# Mutating a nanobody against a Fusarium cyanovirin-N domain protein

The target is a cyanovirin-N domain-containing protein from Fusarium, possibly one domain of a longer chain.

Target sequence: MLSKTFFMTLLALGVSAAPLDAEVQKDNLDKRCDWNDLHGQISCGYFSVIMSFDDIKVRGDGWSEKFKIDCSREWSSLSIPRLPWTIEFHPGNACDGTNYDNMWIKYADTTLDIPSDTRCGAVGKNNVLRRCIIADKK

Starting nanobody: QVQLVESGGGLVQPGGSLRLSCAASGFTFSTYMMIWVRQAPGKGPEWIARISRNGRTHRDDSTKGRFTISRDNAKNTLYLQMTSLKPEDTALYYCARPDVDAEDGEYRGPGTQVTVSS

Predicted structure:
Amino acid sequence: MLSKTFFMTLLALGVSAAPLDAEVQKDNLDKRCDWNDLHGQISCGYFSVIMSFDDIKVRGDGWSEKFKIDCSREWSSLSIPRLPWTIEFHPGNACDGTNYDNMWIKYADTTLDIPSDTRCGAVGKNNVLRRCIIADKK
Amino acid sequence: QVQLVESGGGLVQPGGSLRLSCAASGFTFSTYMMIWVRQAPGKGPEWIARISRNGRTHRDDSTKGRFTISRDNAKNTLYLQMTSLKPEDTALYYCARPDVDAEDGEYRGPGTQVTVSS
């Protein structure tokens, strides 16, 4: 049993679909959820937030927005035309370059502590970025 | 266009020292975190140290005390001072800028080879 495949399959088994096992080049590429692709398009009612210590990229189905982390403020309100609510972003320890502790996001009724939330993970070739997948609540 | 070019590698005996440099261009160097990464043949990349835009550093525990990252924003240059080198430090060393837009999550240079051997 493959732990990654098992976990993803369990999340998808309630709808009898296996959205992660479709052929990449063939069809419905833009409609697949891709939990492991750093820049993979999110089209399943979700959007992604990709973060470094310096920048934030918010990505949805066919769109993205990029913001510089504003370290002059305790938190920033990120307004994105394609989303129904704003993102409240708290940079925490990223502003002094220490780590991702105390970094968190609020979006509608969803709150994510970046280092600990299971909807978030380390990404990029050297695992120095963070990516969270968030329901868009449209 | 982001460019990173490393230098300062070479052959060194165990216990020796080297200072690596990374010349940066094509972006505002002073506003980005930078990292040093090494990759030995047949192994995956291993980050070594990072330095924030304000100069705060963080190092991997396995190299703690032997490798020091620094930056000179006036010269757009990143440094790695290596001391007490061991054969296990033999690798290609490259600098990188983590980036939310980059295909693999970073822009990197071609690297400079460090070989620690008797």

The site on the target runs from Ile50 to Lys57, where Phe53 sits beside the acidic pair Asp54 and Asp55. Around this stretch lie Lys66, the segment from Cys95 to Asn99, and a loop carrying Lys125, Asn126 and Val128.

All structures and outcomes here are computed predictions, not measurements. Numbering is sequential along each chain, with no antibody scheme applied. Each design is compared with its parent, the best design up to that point.

## Val100→Glu/Asp101→Leu/Asp104→Leu

Making Val100→Glu/Asp101→Leu/Asp104→Leu in CDR3 gives a design that ranks far worse than the starting nanobody. In the parent, Val100 nestles among target Ile50, Met51, Asp55, Lys57 and Lys66. Binder Asp101 forms salt bridges with those two lysines, and Asp104 makes a backbone hydrogen bond with target Lys125.

The mutant cannot be placed reliably. Burying a charge and removing salt bridges could both be costly, but this design cannot separate them.

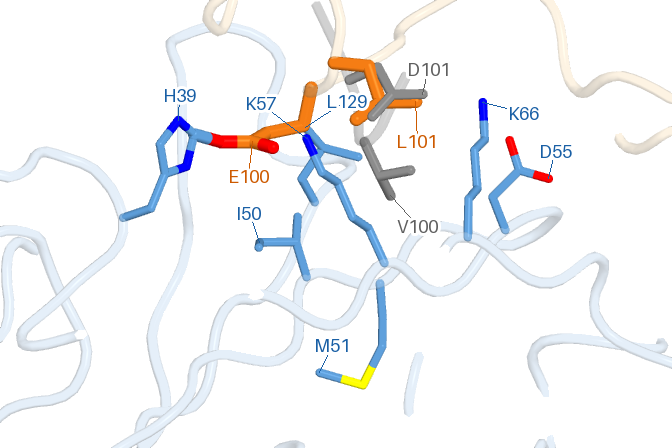
Val100→Glu/Asp101→Leu, with old side chains in gray, new ones in orange, and target residues including Ile50, Lys57 and Lys66 in blue. Dashes in these pictures mark polar contacts in a single prediction; the text follows the consensus of the predictions, so the two can differ.

## Arg50→Tyr/Asp99→Ser/Glu106→Leu

With Arg50→Tyr in CDR2 and Asp99→Ser/Glu106→Leu in CDR3, the design ranks far worse. Tyr50 keeps the arginine's hydrogen bond to the backbone of target Thr98, but lies against target Gly97 instead of Phe53. Ser99 removes a negative charge near target Asp55, while Leu106 trades a hydrogen bond to target Asn126 for contact with Val128.

Binder Val100 also loses touch with target Lys66. Several new contacts appear elsewhere without rescuing the design, and no single mutation can be blamed.

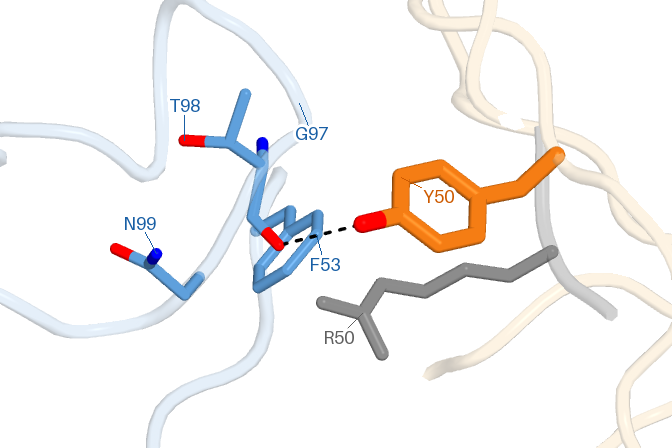
Arg50→Tyr beside target Phe53, Gly97 and Thr98.

## Met33→Ser

Met33→Ser in CDR1 ranks about the same as the parent and is not kept. Methionine rests against target Phe53 and hydrogen bonds through its backbone to target Asp54. Serine keeps that bond, gives up the ring contact and adds another hydrogen bond to Asp54. Either the exchange is roughly even or the methionine side chain contributes little.

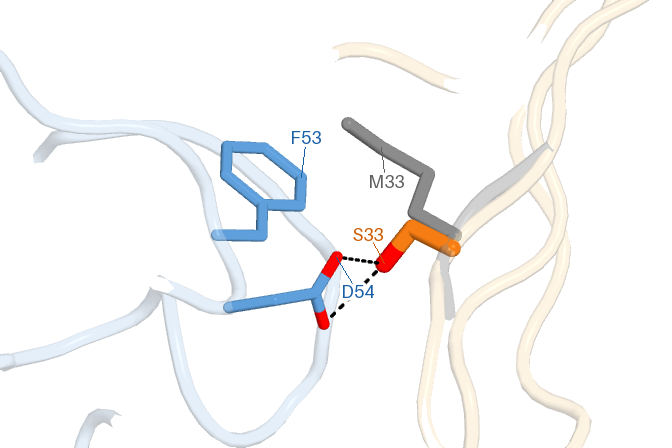
Met33→Ser beside target Phe53 and Asp54.

## Val100→Ser

On its own, Val100→Ser in CDR3 ranks far worse. The valine fits against target Ile50, Met51 and their neighbors, whereas the serine variant has no dependable pose. Serine is smaller and polar, so the likely cost is lost hydrophobic packing. Even target Lys57 and Lys66 can offer such packing, through the hydrocarbon part of their side chains.

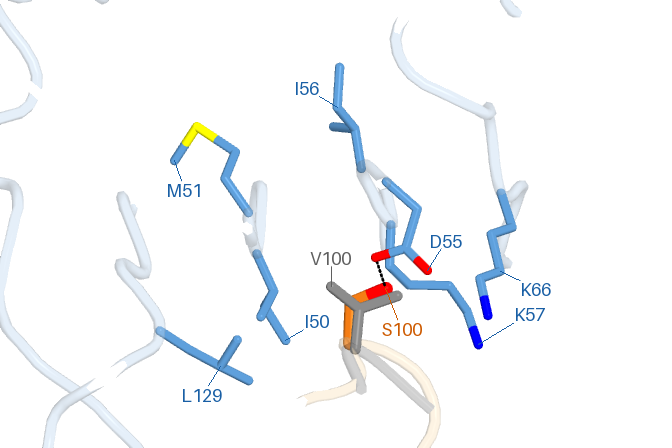
Val100→Ser among target Ile50, Met51, Lys57 and Lys66.

## Thr31→Val/Tyr32→Arg/Gly105→Thr

Combining Thr31→Val/Tyr32→Arg in CDR1 with Gly105→Thr in CDR3 ranks worse, so the starting nanobody remains the parent. All three original residues only graze the target. Arg32 gains salt bridges to target Asp54 and Asp55 but also approaches the positive charge of target Lys66. Val31 stays marginal, and Thr105 makes no lasting contact.

The pose shifts, separating binder Arg50 from target Phe53 and breaking the hydrogen bond from binder Arg53 to target Ile69. These losses may outweigh the new salt bridges.

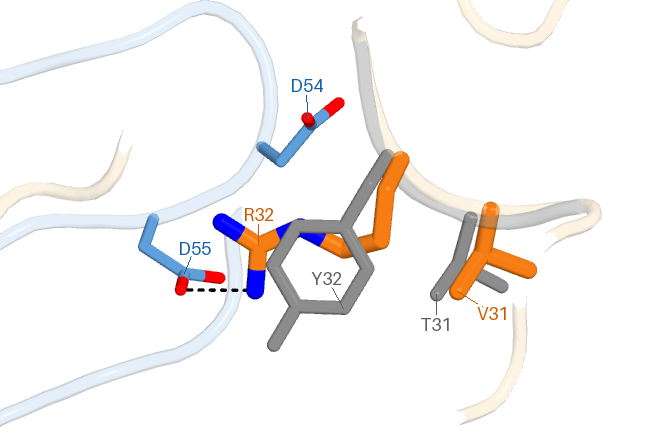
Thr31→Val/Tyr32→Arg near target Asp54 and Asp55, with the old binder laid onto the new pose.

## Tyr32→Arg/Met33→Ala/Ile35→Ser

The CDR1 combination Tyr32→Arg/Met33→Ala/Ile35→Ser ranks better and becomes the parent. Where tyrosine only brushes target Asp54 and Asp55, Arg32 forms salt bridges with both. Ala33 retains the contact with target Phe53 and the backbone bond to Asp54, while Ser35 gives up faint contacts with target Asn126 and Val128. Elsewhere, binder Asp99 gains a salt bridge to target Lys66, and binder Val100 reaches target Ile56.

Matching the acidic pair with a positive charge is a plausible reason for the gain, though the three mutations are not separated here. The previous design also carries Arg32, so its surroundings evidently matter.

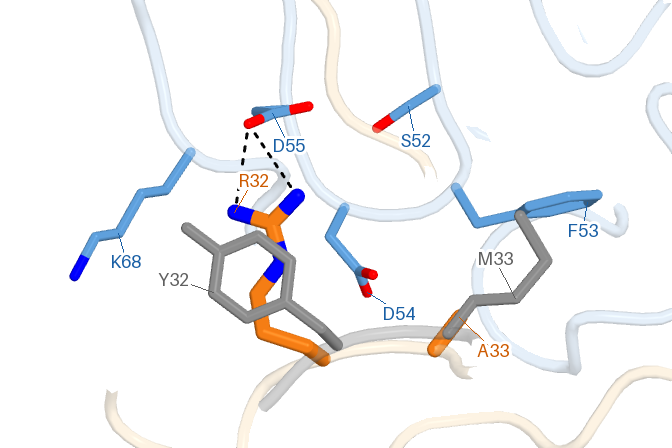
Tyr32→Arg/Met33→Ala beside target Phe53, Asp54 and Asp55.

## Arg50→Tyr/Glu103→Asp/Asp104→Gly

Adding Arg50→Tyr in CDR2 and Glu103→Asp/Asp104→Gly in CDR3 makes the design rank far worse. In the parent, Arg50 lies against target Phe53 and hydrogen bonds to the backbone of target Gly97 and Thr98. Binder Asp104 holds target Lys125 by a backbone bond and a salt bridge, while Glu103 is peripheral.

No reliable pose emerges. Both designs containing Tyr50 fare badly, which casts suspicion on it, but glycine could also loosen CDR3.

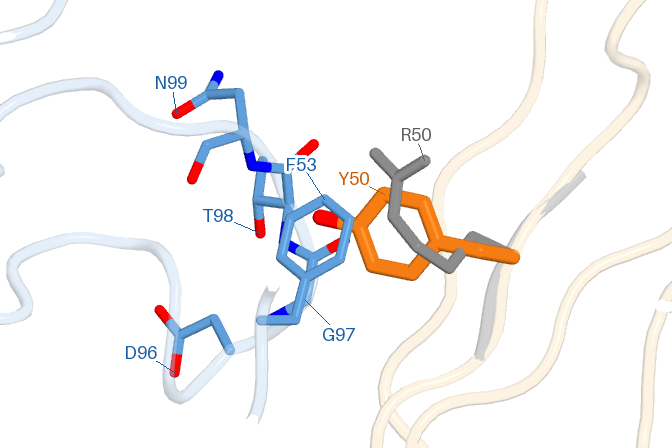
Arg50→Tyr near target Phe53, Gly97 and Thr98, with the variant laid onto the parent's pose.

## Val100→Tyr

The single CDR3 mutation Val100→Tyr ranks far worse. The parent's valine is enclosed by target residues including Ile50, Met51, Ile56 and Lys66, and with tyrosine the binder's position becomes uncertain. The ring is probably too large for this space. Taken with the serine result, this suggests a pocket that needs a side chain both compact and nonpolar.

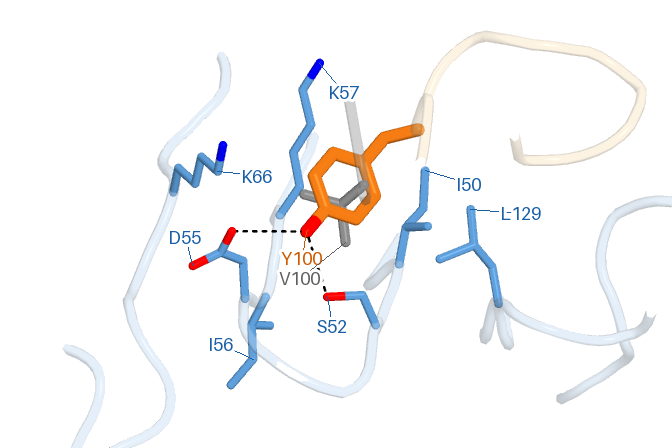
Val100→Tyr among target Ile50, Ile56, Lys57 and Lys66.

## Arg32→His

With Arg32→His in CDR1, the design ranks worse. The salt bridges to target Asp54 and Asp55 give way to glancing contacts like those of the original tyrosine. Histidine is shorter than arginine and mostly uncharged at neutral pH, so it probably lacks both the reach and the charge. This single mutation shows that Arg32 contributes to the parent's standing.

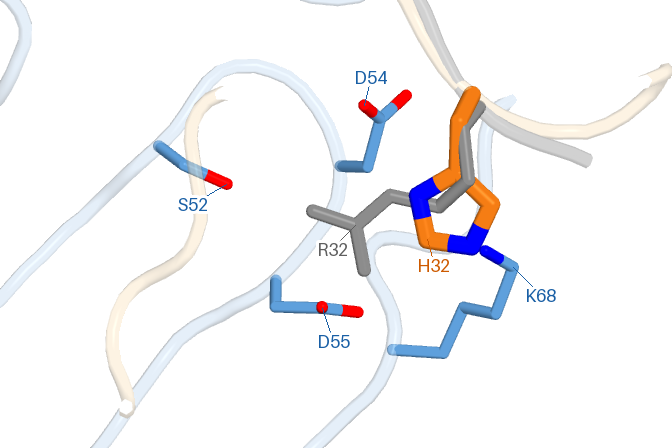
Arg32→His near target Asp54, Asp55 and Lys68.

## Ala33→Ile/Asp99→Tyr/Asp101→Arg

Ala33→Ile in CDR1, together with Asp99→Tyr/Asp101→Arg in CDR3, ranks far worse. The parent's Asp99 pairs with target Lys66, and its Asp101 with both Lys57 and Lys66. The mutant has no trustworthy pose, but removing both acids and presenting arginine to those lysines would be expected to cause repulsion. Branched Ile33 might also crowd target Phe53, where alanine fits.

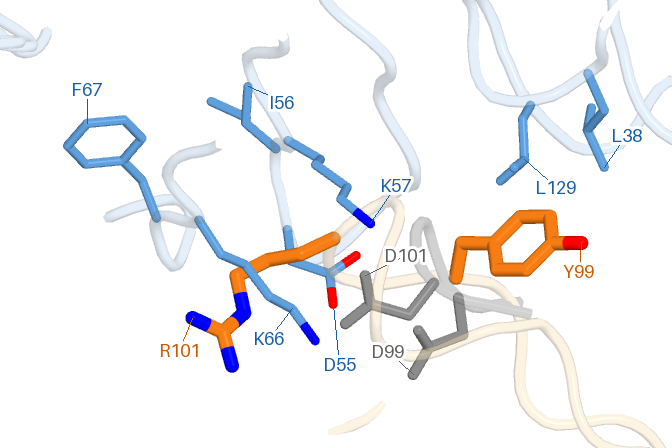
Asp99→Tyr/Asp101→Arg near target Asp55, Lys57 and Lys66, with the variant laid onto the parent's pose.

## Arg32→Asn/Ser52→Lys/Val100→Asn

One mutation in each CDR, Arg32→Asn/Ser52→Lys/Val100→Asn, produces a design that ranks far worse. It removes the charge facing target Asp54 and Asp55, replaces a small serine against target Asp96 with a long lysine, and makes binder position 100 polar. The complex is too uncertain to show new contacts. Given the earlier single mutations at binder positions 32 and 100, the drop says little about Lys52 itself.

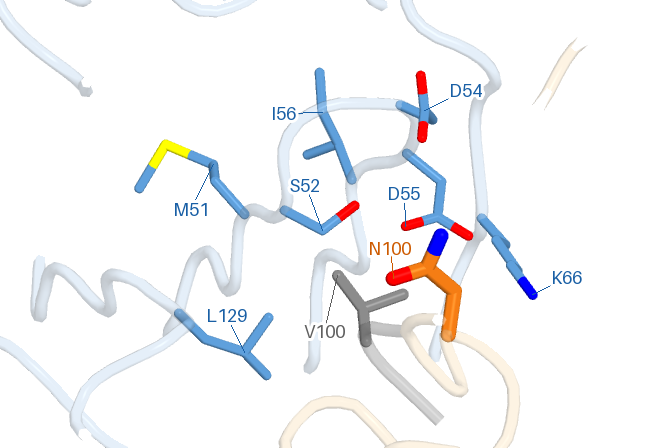
Val100→Asn near target Met51, Asp55, Ile56 and Lys66, with the variant laid onto the parent's pose.

## Ser52→Gly

Ser52→Gly in CDR2 ranks better and is carried forward. Serine touches target Asp96 and hydrogen bonds to its backbone, whereas glycine bonds to it backbone to backbone. Binder Asn54 gains a hydrogen bond to Asp96 as well, and binder Arg53 settles against target Cys71. With no side chain and more backbone freedom, glycine may let CDR2 sit more comfortably on this surface.

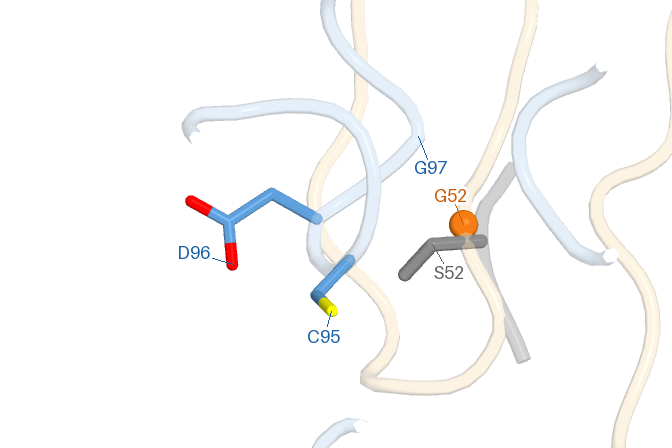
Ser52→Gly beside target Cys95, Asp96 and Gly97.

## Ala33→Met/Arg53→Phe/Glu103→Asn

Against the new parent, Ala33→Met/Arg53→Phe/Glu103→Asn ranks far worse. Met33 in CDR1 makes the same contacts as alanine, and position 103 in CDR3 stays at the margin. In CDR2, however, Phe53 of the binder makes no stable contact, losing the arginine's salt bridge to target Asp54 and its contact with Cys71.

The hydrogen bonds from binder Gly52 and Asn54 to target Asp96 disappear too. Losing Arg53 is the likeliest cause, although it is not tested alone.

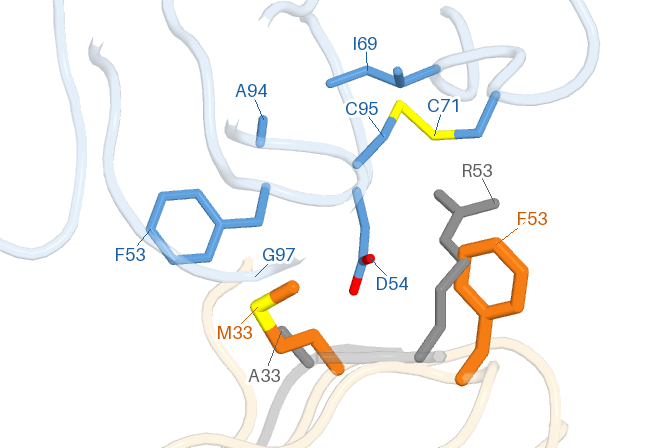
Ala33→Met/Arg53→Phe near target Phe53, Asp54 and Cys71.

## Arg32→Lys

The CDR1 mutation Arg32→Lys ranks worse. Lysine still touches target Asp54 but forms a salt bridge only with Asp55. Binder Val100 loses a backbone hydrogen bond to target Asp55, and CDR2 loses contacts with target Asp96 and Cys71. Positive charge alone seems insufficient: arginine's broad guanidinium group can span two carboxylates more readily than lysine's single amine.

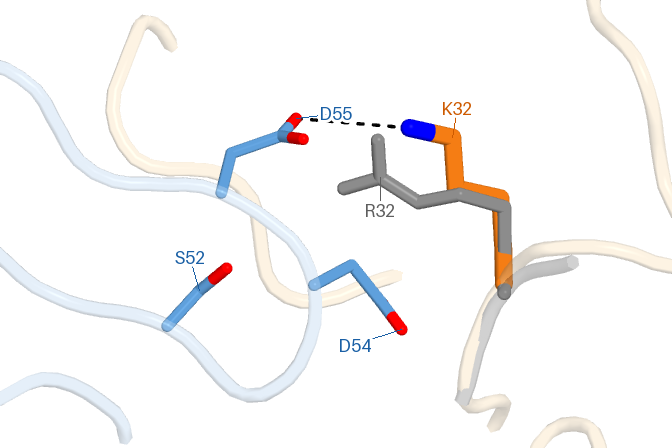
Arg32→Lys beside target Ser52, Asp54 and Asp55.

## Asp104→Asn

Asp104→Asn in CDR3 leaves the ranking essentially unchanged, and the parent stays. Asparagine keeps the backbone hydrogen bond with target Lys125 but loses the salt bridge and packing, so the charge appears dispensable.

The bond from binder Gly52 to target Asp96 and the contact from binder Arg53 to target Cys71 also vanish at no evident cost. Those two contacts therefore do not fully explain the benefit of glycine.

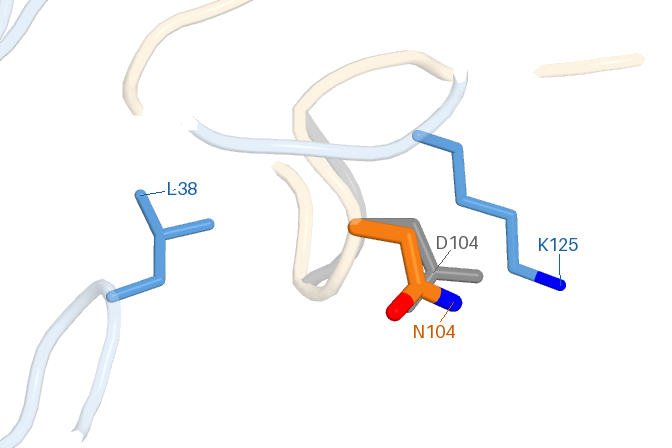
Asp104→Asn near target Leu38 and Lys125.

## The resulting nanobody and what the target wants

The best design is Tyr32→Arg/Met33→Ala/Ile35→Ser/Ser52→Gly. It ranks better than the start, and its interface is predicted with confidence.

Final sequence: QVQLVESGGGLVQPGGSLRLSCAASGFTFSTRAMSWVRQAPGKGPEWIARIGRNGRTHRDDSTKGRFTISRDNAKNTLYLQMTSLKPEDTALYYCARPDVDAEDGEYRGPGTQVTVSS

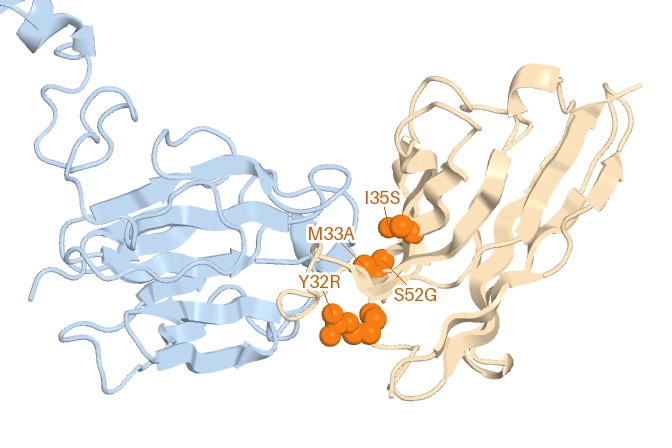
The final complex, with the target in pale blue, the binder in pale orange, and side chains that differ from the start as orange spheres.

The predictions favor a compact hydrophobic side chain at binder position 100, where neither serine nor tyrosine can replace valine. They also favor arginine at 32, spanning target Asp54 and Asp55, and glycine at 52, against target Asp96. Single mutations support all three preferences.

Less directly, the combined mutations argue for keeping binder Asp99 and Asp101 opposite the target's lysines, Arg50 against target Phe53, and Arg53 paired with target Asp54. There is more freedom at binder positions 33 and 104, where serine and asparagine, respectively, preserve the backbone hydrogen bonds.

For better predicted binding, avoid polar or bulky residues at 100, histidine or lysine in place of Arg32, and combinations that strip away the binder's charged partners for target Asp54, Lys57 and Lys66.